Student: What is the target?

Tutor: An 8-oxo-dGTP diphosphatase from Thermoplasmata. The site mixes charged loops and helices with nonpolar patches.

Student: Here is the target sequence: MIVTAAIIFKGEKILIAKRRHQWEFPGGRLEKGETMEECIVREIKEELNIDIAIIKKFMVVRNEEIELHVFIARYLEGEIKLNFHQDAKWIGLEELNEHEFLPLDRKIVERLLKSKQLSQGFNNKAD

And the starting 72-residue minibinder: DRRARRARLVASLRRIVDRRFAAGFSYEEVKEAGENFLASLDVPEDIAQALYIAFRRILRRGRRRAERRRAQ

This is the structural model for those sequences.
Amino acid sequence: MIVTAAIIFKGEKILIAKRRHQWEFPGGRLEKGETMEECIVREIKEELNIDIAIIKKFMVVRNEEIELHVFIARYLEGEIKLNFHQDAKWIGLEELNEHEFLPLDRKIVERLLKSKQLSQGFNNKAD
Amino acid sequence: DRRARRARLVASLRRIVDRRFAAGFSYEEVKEAGENFLASLDVPEDIAQALYIAFRRILRRGRRRAERRRAQ
């Protein structure tokens, strides 16, 4: 199945959301007749009540069940409301290893921690 | 077989969700019932994540149907 996720930046921090015991980068399953970008914006609004802007595609990661398309996004506005998740928080990239992530999302974390260009892309004034 | 096992668990999850929405349970009550079912499973992590995604979609669609009934 094709699923989307967003790495949502607010300044230097990123949004993570919790289901029971494990964290994820929020998103959802692609619906017929929508683009992946439309899907992400819709899912984030429905589940967390915030508005975001999509910046770029980051990666695709797969297992036997899921094809996960990951995008970089920026927080625009809104107060987080937990319409599905049990918790959500803004964390620094250095805090990622302190959290237990869902299986595919662990691969996103690994890529983020190795990718200095992503960190520079949001920490640089010229971006 | 993994695919057959996943399909049976999705069917069970759908029954849990659909029956409760039909009985007039709140979104939060239906969500909790589905979460408890998922928590009880002993399955590989990739199947567990796929079931969670299926649950989210089933739950979202059920909520939309309930909201439309109130608007009629």

How are changes judged?

Tutor: Structures and outcomes alike are computed, with each change's effect inferred from a predicted interface, not measured. Every design alters the binder of the incumbent, the best so far, and is compared with it.

Student: Ala39, in helix 2, rests on target Arg20; Glu45, in helix 3, touches target Pro103 and pairs with Arg106. Would Ala39 to Gly with Glu45 to Asp disrupt binding?

Tutor: No, predicted binding looks undisturbed. Gly39 only grazes target Arg20 and Asp45 loses the salt bridge, but new hydrogen bonds from binder Glu35 may compensate.

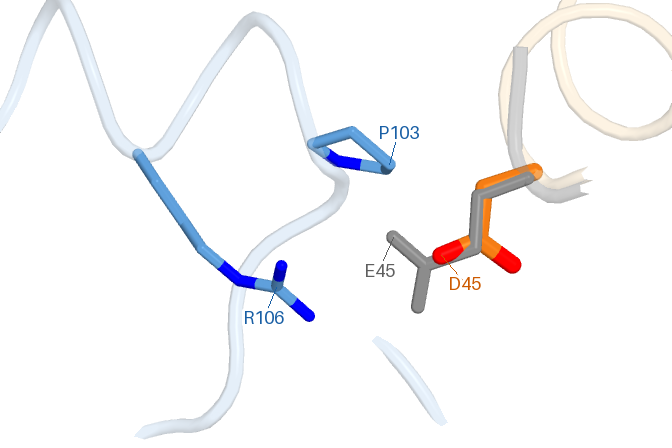
Glu45 to Asp near target Pro103 and Arg106, with the old side chain gray, the new orange and target residues blue. Each close-up shows one of several predicted models, with close polar atoms joined by dashes; the text goes by what most predictions agree on, which may be fewer bonds.

Student: In helix 3, Tyr52 lies against target Arg19, Glu24 and Phe84, and Arg57 against target Arg29. Is Tyr52 to Arg with Arg57 to Asn worth pursuing?

Tutor: No, it is predicted to bind worse, with no reliable placement. A positive charge beside target Arg19 may be unwelcome.

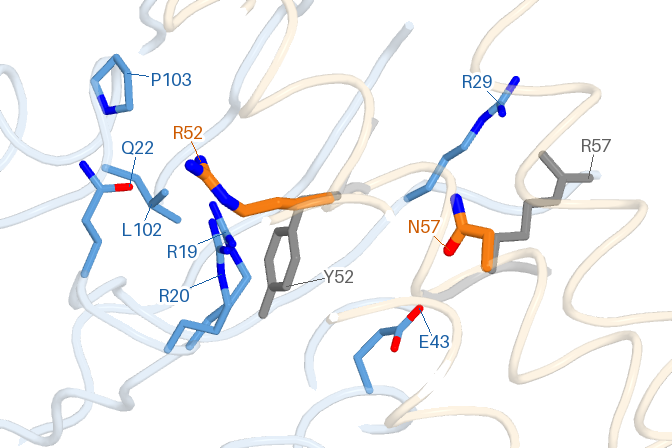
Tyr52 to Arg and Arg57 to Asn, overlaid on the earlier pose near target Arg19 and Arg29.

Student: Asn36, in helix 2, has no steady contact; Ala50, in helix 3, touches target Glu65 and Ile66. Tell me whether Asn36 to Ala with Ala50 to Tyr is better or worse.

Tutor: Neither; modelled binding is about equal. Tyr50 also reaches target Met1, so there seems to be room for a ring, without reward.

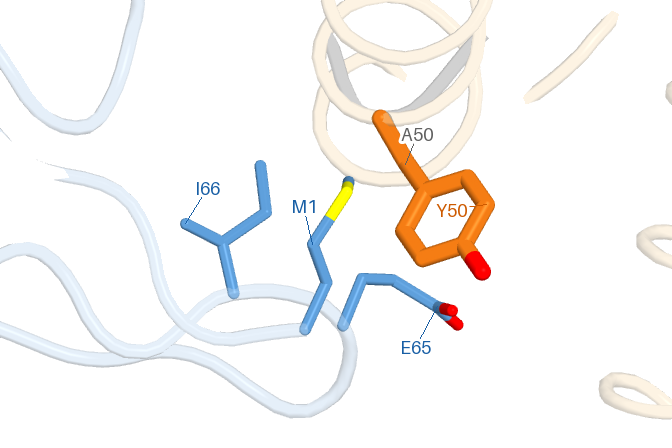
Ala50 to Tyr beside target Met1, Glu65 and Ile66.

Student: In helix 3, Gln49 touches target Ile66 and hydrogen-bonds to Leu104's backbone and Asp105; Arg56 pairs with target Glu24 and Glu47 and touches Phe84. What happens with Asn36 to Asp, Gln49 to His and Arg56 to Lys?

Tutor: Predicted binding improves, making this the incumbent. Asp36 forms a salt bridge with target Arg20, and His49 nestles against target Ile66, Leu102 and Leu104. Lys56 keeps target Glu47 and Phe84 and hydrogen-bonds to Gly27's backbone. Any of the three could contribute.

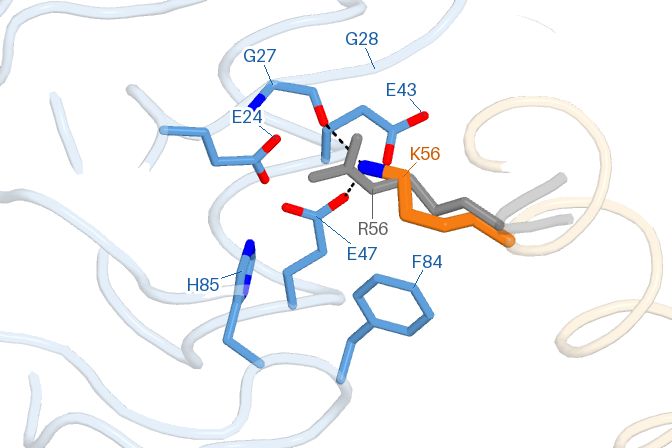
Arg56 to Lys among target Glu24, Gly27, Glu47 and Phe84.

Student: Glu45 touches target Pro103, Ala50 target Glu65 and Ile66, and Tyr52 target Arg19 and Phe84. Are Glu45 to Leu, Ala50 to Pro and Tyr52 to Lys a gain or a loss?

Tutor: Seemingly a large loss, with no dependable pose predicted. Proline may distort helix 3, and lysine may repel target Arg19.

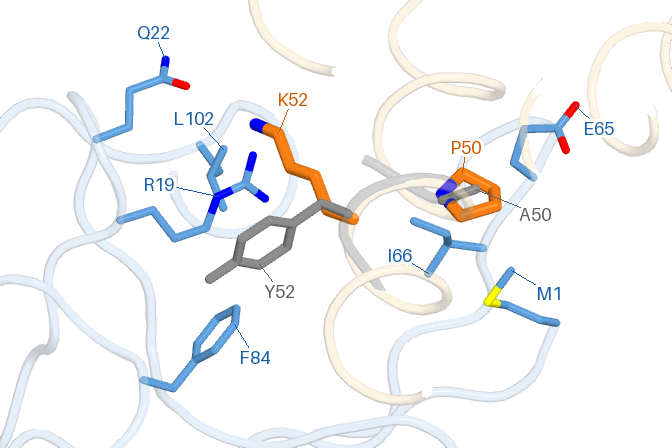
Tyr52 to Lys and Ala50 to Pro, overlaid on the earlier pose near target Arg19, Ile66 and Phe84.

Student: Would His49 to Tyr, at the target's Ile66 and leucines, with Tyr52 to Asp, beside target Arg19 and Phe84, disrupt binding?

Tutor: Yes, in the prediction. Asp52 pairs with target Arg19 and Arg20 but leaves Phe84, binder Asp36 loses its bridge, and Tyr49 misses target Leu104. The new charge pairs apparently cannot repay those losses.

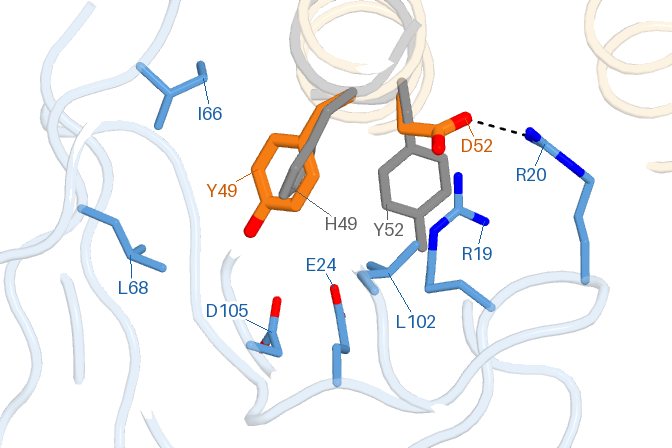
His49 to Tyr and Tyr52 to Asp near target Arg19, Arg20, Ile66 and Leu102.

Student: Arg6, in helix 1, pairs with target Glu65, which helix 3's Ile47 also touches; Arg57 sits near target Arg29. Is Arg6 to Lys, Ile47 to His and Arg57 to Pro worth pursuing?

Tutor: No, binding is expected to be worse, and the placement is uncertain. Proline within a helix is a suspect, though not an isolated one.

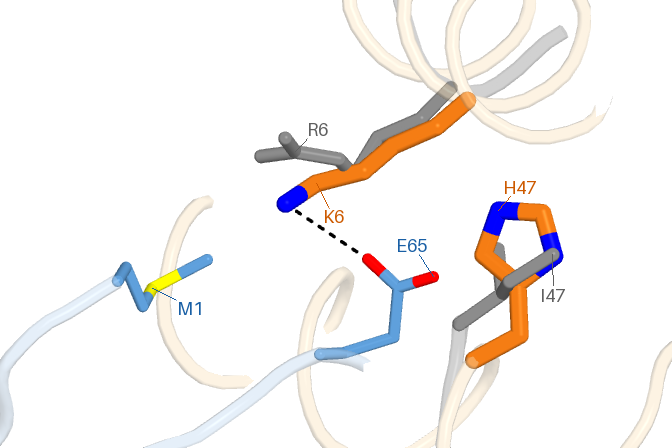
Arg6 to Lys and Ile47 to His near target Met1 and Glu65.

Student: Helix 1's Arg2 pairs with target Glu64 and Glu65, helix 2's Lys31 hydrogen-bonds to target Phe84's backbone, and His49 meets the target's leucines. Is Arg2 to Lys, Lys31 to Ile and His49 to Met better or worse?

Tutor: Worse, as modelled. Met49 keeps the same neighbours, but Lys2 bridges only to target Glu64, and Ile31's side chain cannot hydrogen-bond. Binder Tyr27 also loses its bond to target Asn83, so weaker anchoring on that loop may matter.

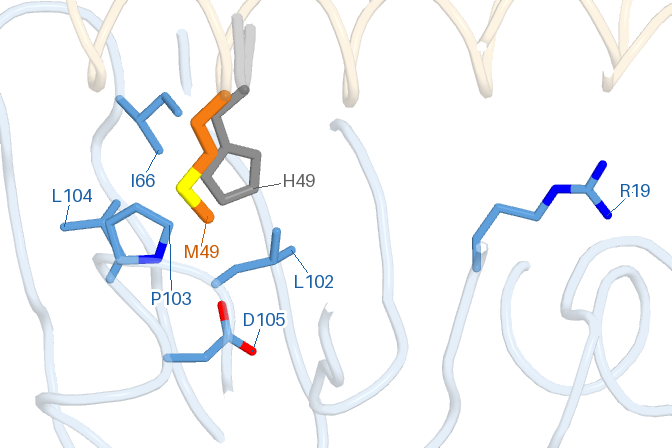
His49 to Met against target Ile66, Leu102 and Leu104.

Student: What happens with Glu45 to Ile, on target Pro103, and His49 to Arg, on target Ile66, Leu102 and Leu104?

Tutor: Predicted binding deteriorates. Ile45 still touches target Pro103. Arg49 pairs with target Asp105 but leaves Leu104 and approaches Arg19, perhaps a poor trade. Two salt bridges elsewhere also disappear.

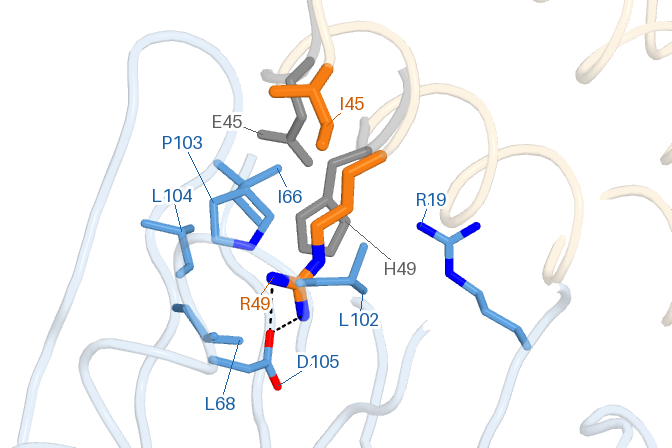
His49 to Arg and Glu45 to Ile near target Arg19, Pro103, Leu104 and Asp105.

Student: In helix 2, Glu35 has a backbone hydrogen bond with target Arg20, which Ala39 only brushes. Are Glu35 to Tyr and Ala39 to Glu a gain or a loss?

Tutor: Seemingly a large predicted gain, and this becomes the incumbent. Tyr35 lies against target Arg20, while Glu39 pairs with it and hydrogen-bonds to target His21. Binder Glu32 now bridges to that arginine too, and binder Glu45 regains target Arg106. Surrounding an arginine with acids and a ring plausibly satisfies both its charge and its flat surface.

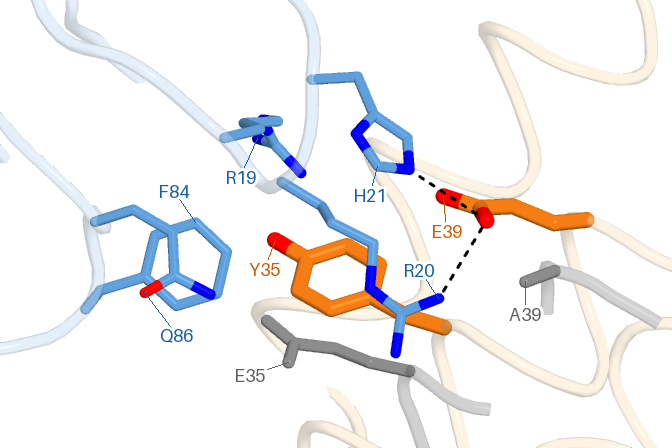
Glu35 to Tyr and Ala39 to Glu around target Arg20 and His21.

Student: In helix 3, Arg57 now just grazes target Glu31, and Arg61 has no steady partner. Would Arg57 to Glu with Arg61 to Ala disrupt binding?

Tutor: No, it enhances predicted binding and is the new incumbent. The contacts don't explain why: Glu57 sits near like charges, target Glu31 and Glu43, and Ala61 holds nothing.

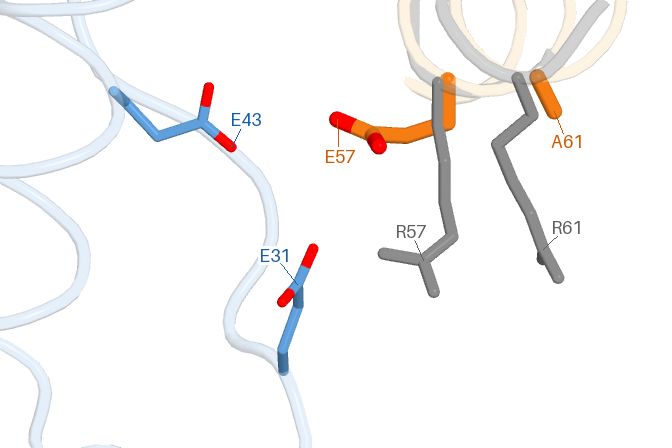
Arg57 to Glu and Arg61 to Ala near target Glu31 and Glu43.

Student: Helix 2's Glu32 pairs with target Arg20, Ile47 touches target Glu65, and helix 3's Ala54 has no steady contact. Is Glu32 to Asp, Ile47 to Lys and Ala54 to Ser worth pursuing?

Tutor: No, it is predicted to bind far worse. Asp32 loses target Arg20, perhaps being too short. Lys47 turns to target Glu64, Ser54 brushes target Arg29, and binder Arg2 loses target Glu65.

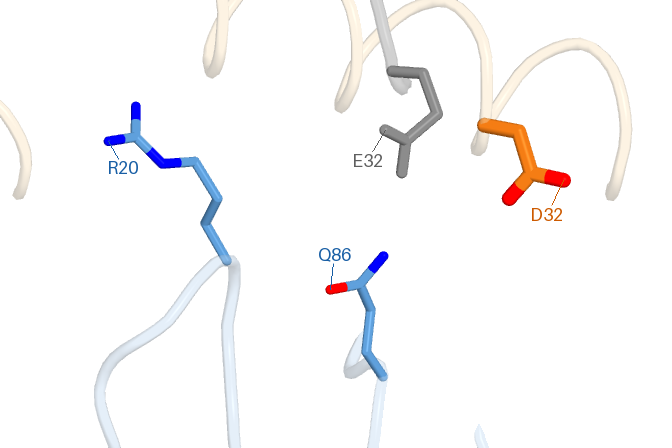
Glu32 to Asp near target Arg20 and Gln86.

Student: Lys56 bonds to target Gly27, Glu43 and Glu47, while Glu57 neighbours target Glu31 and Glu43. Is Lys56 to Ile with Glu57 to Val better or worse?

Tutor: Far worse, by the prediction. Ile56 still touches target Glu47 and Phe84 but makes no polar bonds, and Val57 has no steady contact. That acidic pocket probably needs a positive partner.

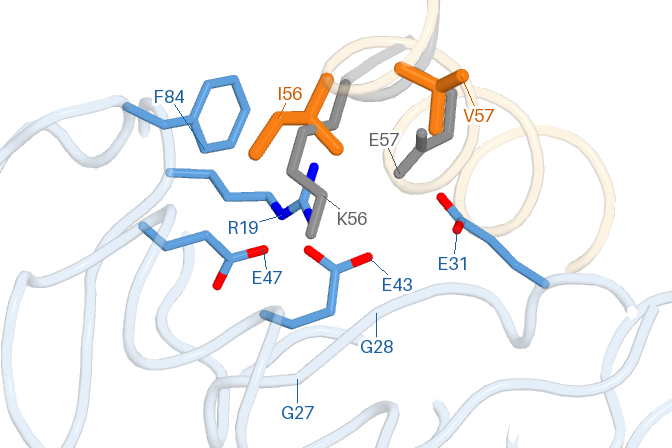
Lys56 to Ile and Glu57 to Val near target Gly27, Glu43, Glu47 and Phe84.

Student: In helix 3, Asp46 touches target Asn63 and Glu65, Ile47 touches the latter, and Arg65 has no steady partner. What happens with Asp46 to Ser, Ile47 to Lys and Arg65 to Ala?

Tutor: Computed binding deteriorates. Ser46 and Lys47 hardly reach that target loop, and Ala65 stays unengaged. Looser packing may be responsible.

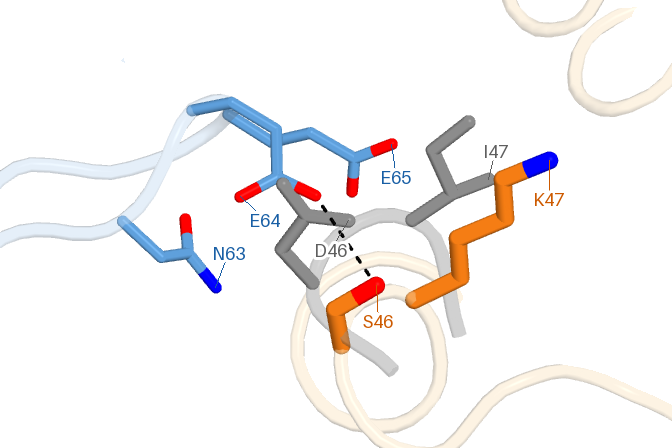
Asp46 to Ser and Ile47 to Lys beside target Asn63, Glu64 and Glu65.

Student: Tyr35 lies on target Arg20, Glu45 pairs with target Arg106, and Asp46 sits by target Glu64 and Glu65. Are Tyr35 to Phe, Glu45 to Leu and Asp46 to His a gain or a loss?

Tutor: Seemingly a large predicted loss. Phe35 adds target Phe84 and His46 hydrogen-bonds to target Glu64, but Leu45 cannot form the salt bridge. Binder His49 and Ile53 also lose nonpolar contacts, which may matter more.

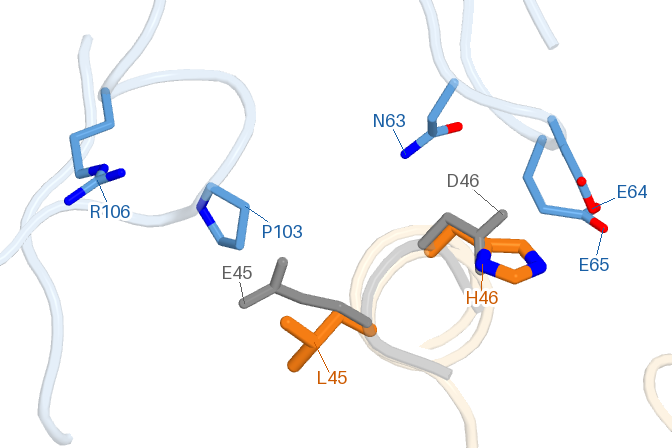
Asp46 to His and Glu45 to Leu near target Glu64, Pro103 and Arg106.

Student: Asp46 rests on target Asn63 and Glu65, and Tyr52 now has only a backbone hydrogen bond with target Arg19. Would Asp46 to Ser with Tyr52 to Val disrupt binding?

Tutor: No, modelled binding looks undisturbed, so the incumbent stays. Ser46 keeps both neighbours, and Val52 keeps the bond and packs against target Arg19. Serine's tolerance here hints that the earlier Ser46 design suffered from its other changes.

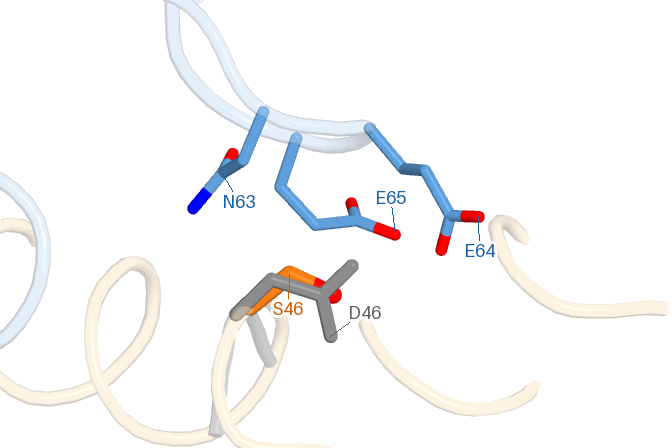
Asp46 to Ser beside target Asn63, Glu64 and Glu65.

Student: Which design is best overall?

Tutor: The one carrying Tyr35, Asp36, Glu39, His49, Lys56, Glu57 and Ala61, predicted to bind far better than the start: DRRARRARLVASLRRIVDRRFAAGFSYEEVKEAGYDFLESLDVPEDIAHALYIAFKEILRAGRRRAERRRAQ

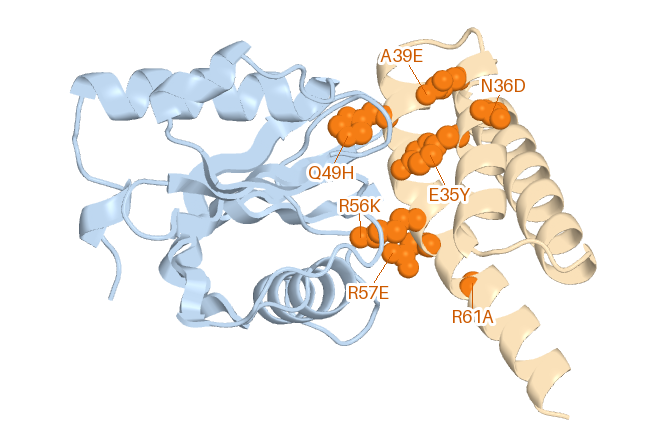
The final complex, target pale blue and binder pale orange, with side chains that differ from the start as orange spheres.

Student: What does this target want from a binder?

Tutor: The predictions favor surrounding target Arg20 with binder Glu32, Asp36, Glu39 and an aromatic ring at 35. They favor binder His49 and Ile53 on the nonpolar patch around target Ile66, and Lys56 between target Glu43 and Glu47. The best design also keeps binder Arg2, Arg6 and Ile47 at target Glu65, Tyr27 and Lys31 bonding to the Phe84 loop, and Glu45 at target Arg106.

They disfavor prolines in helix 3, charged residues at binder position 52, lysine at 47, a shorter acid at 32, and nonpolar replacements at 45 or 56. Since these changes came in groups, each individual preference remains an inference.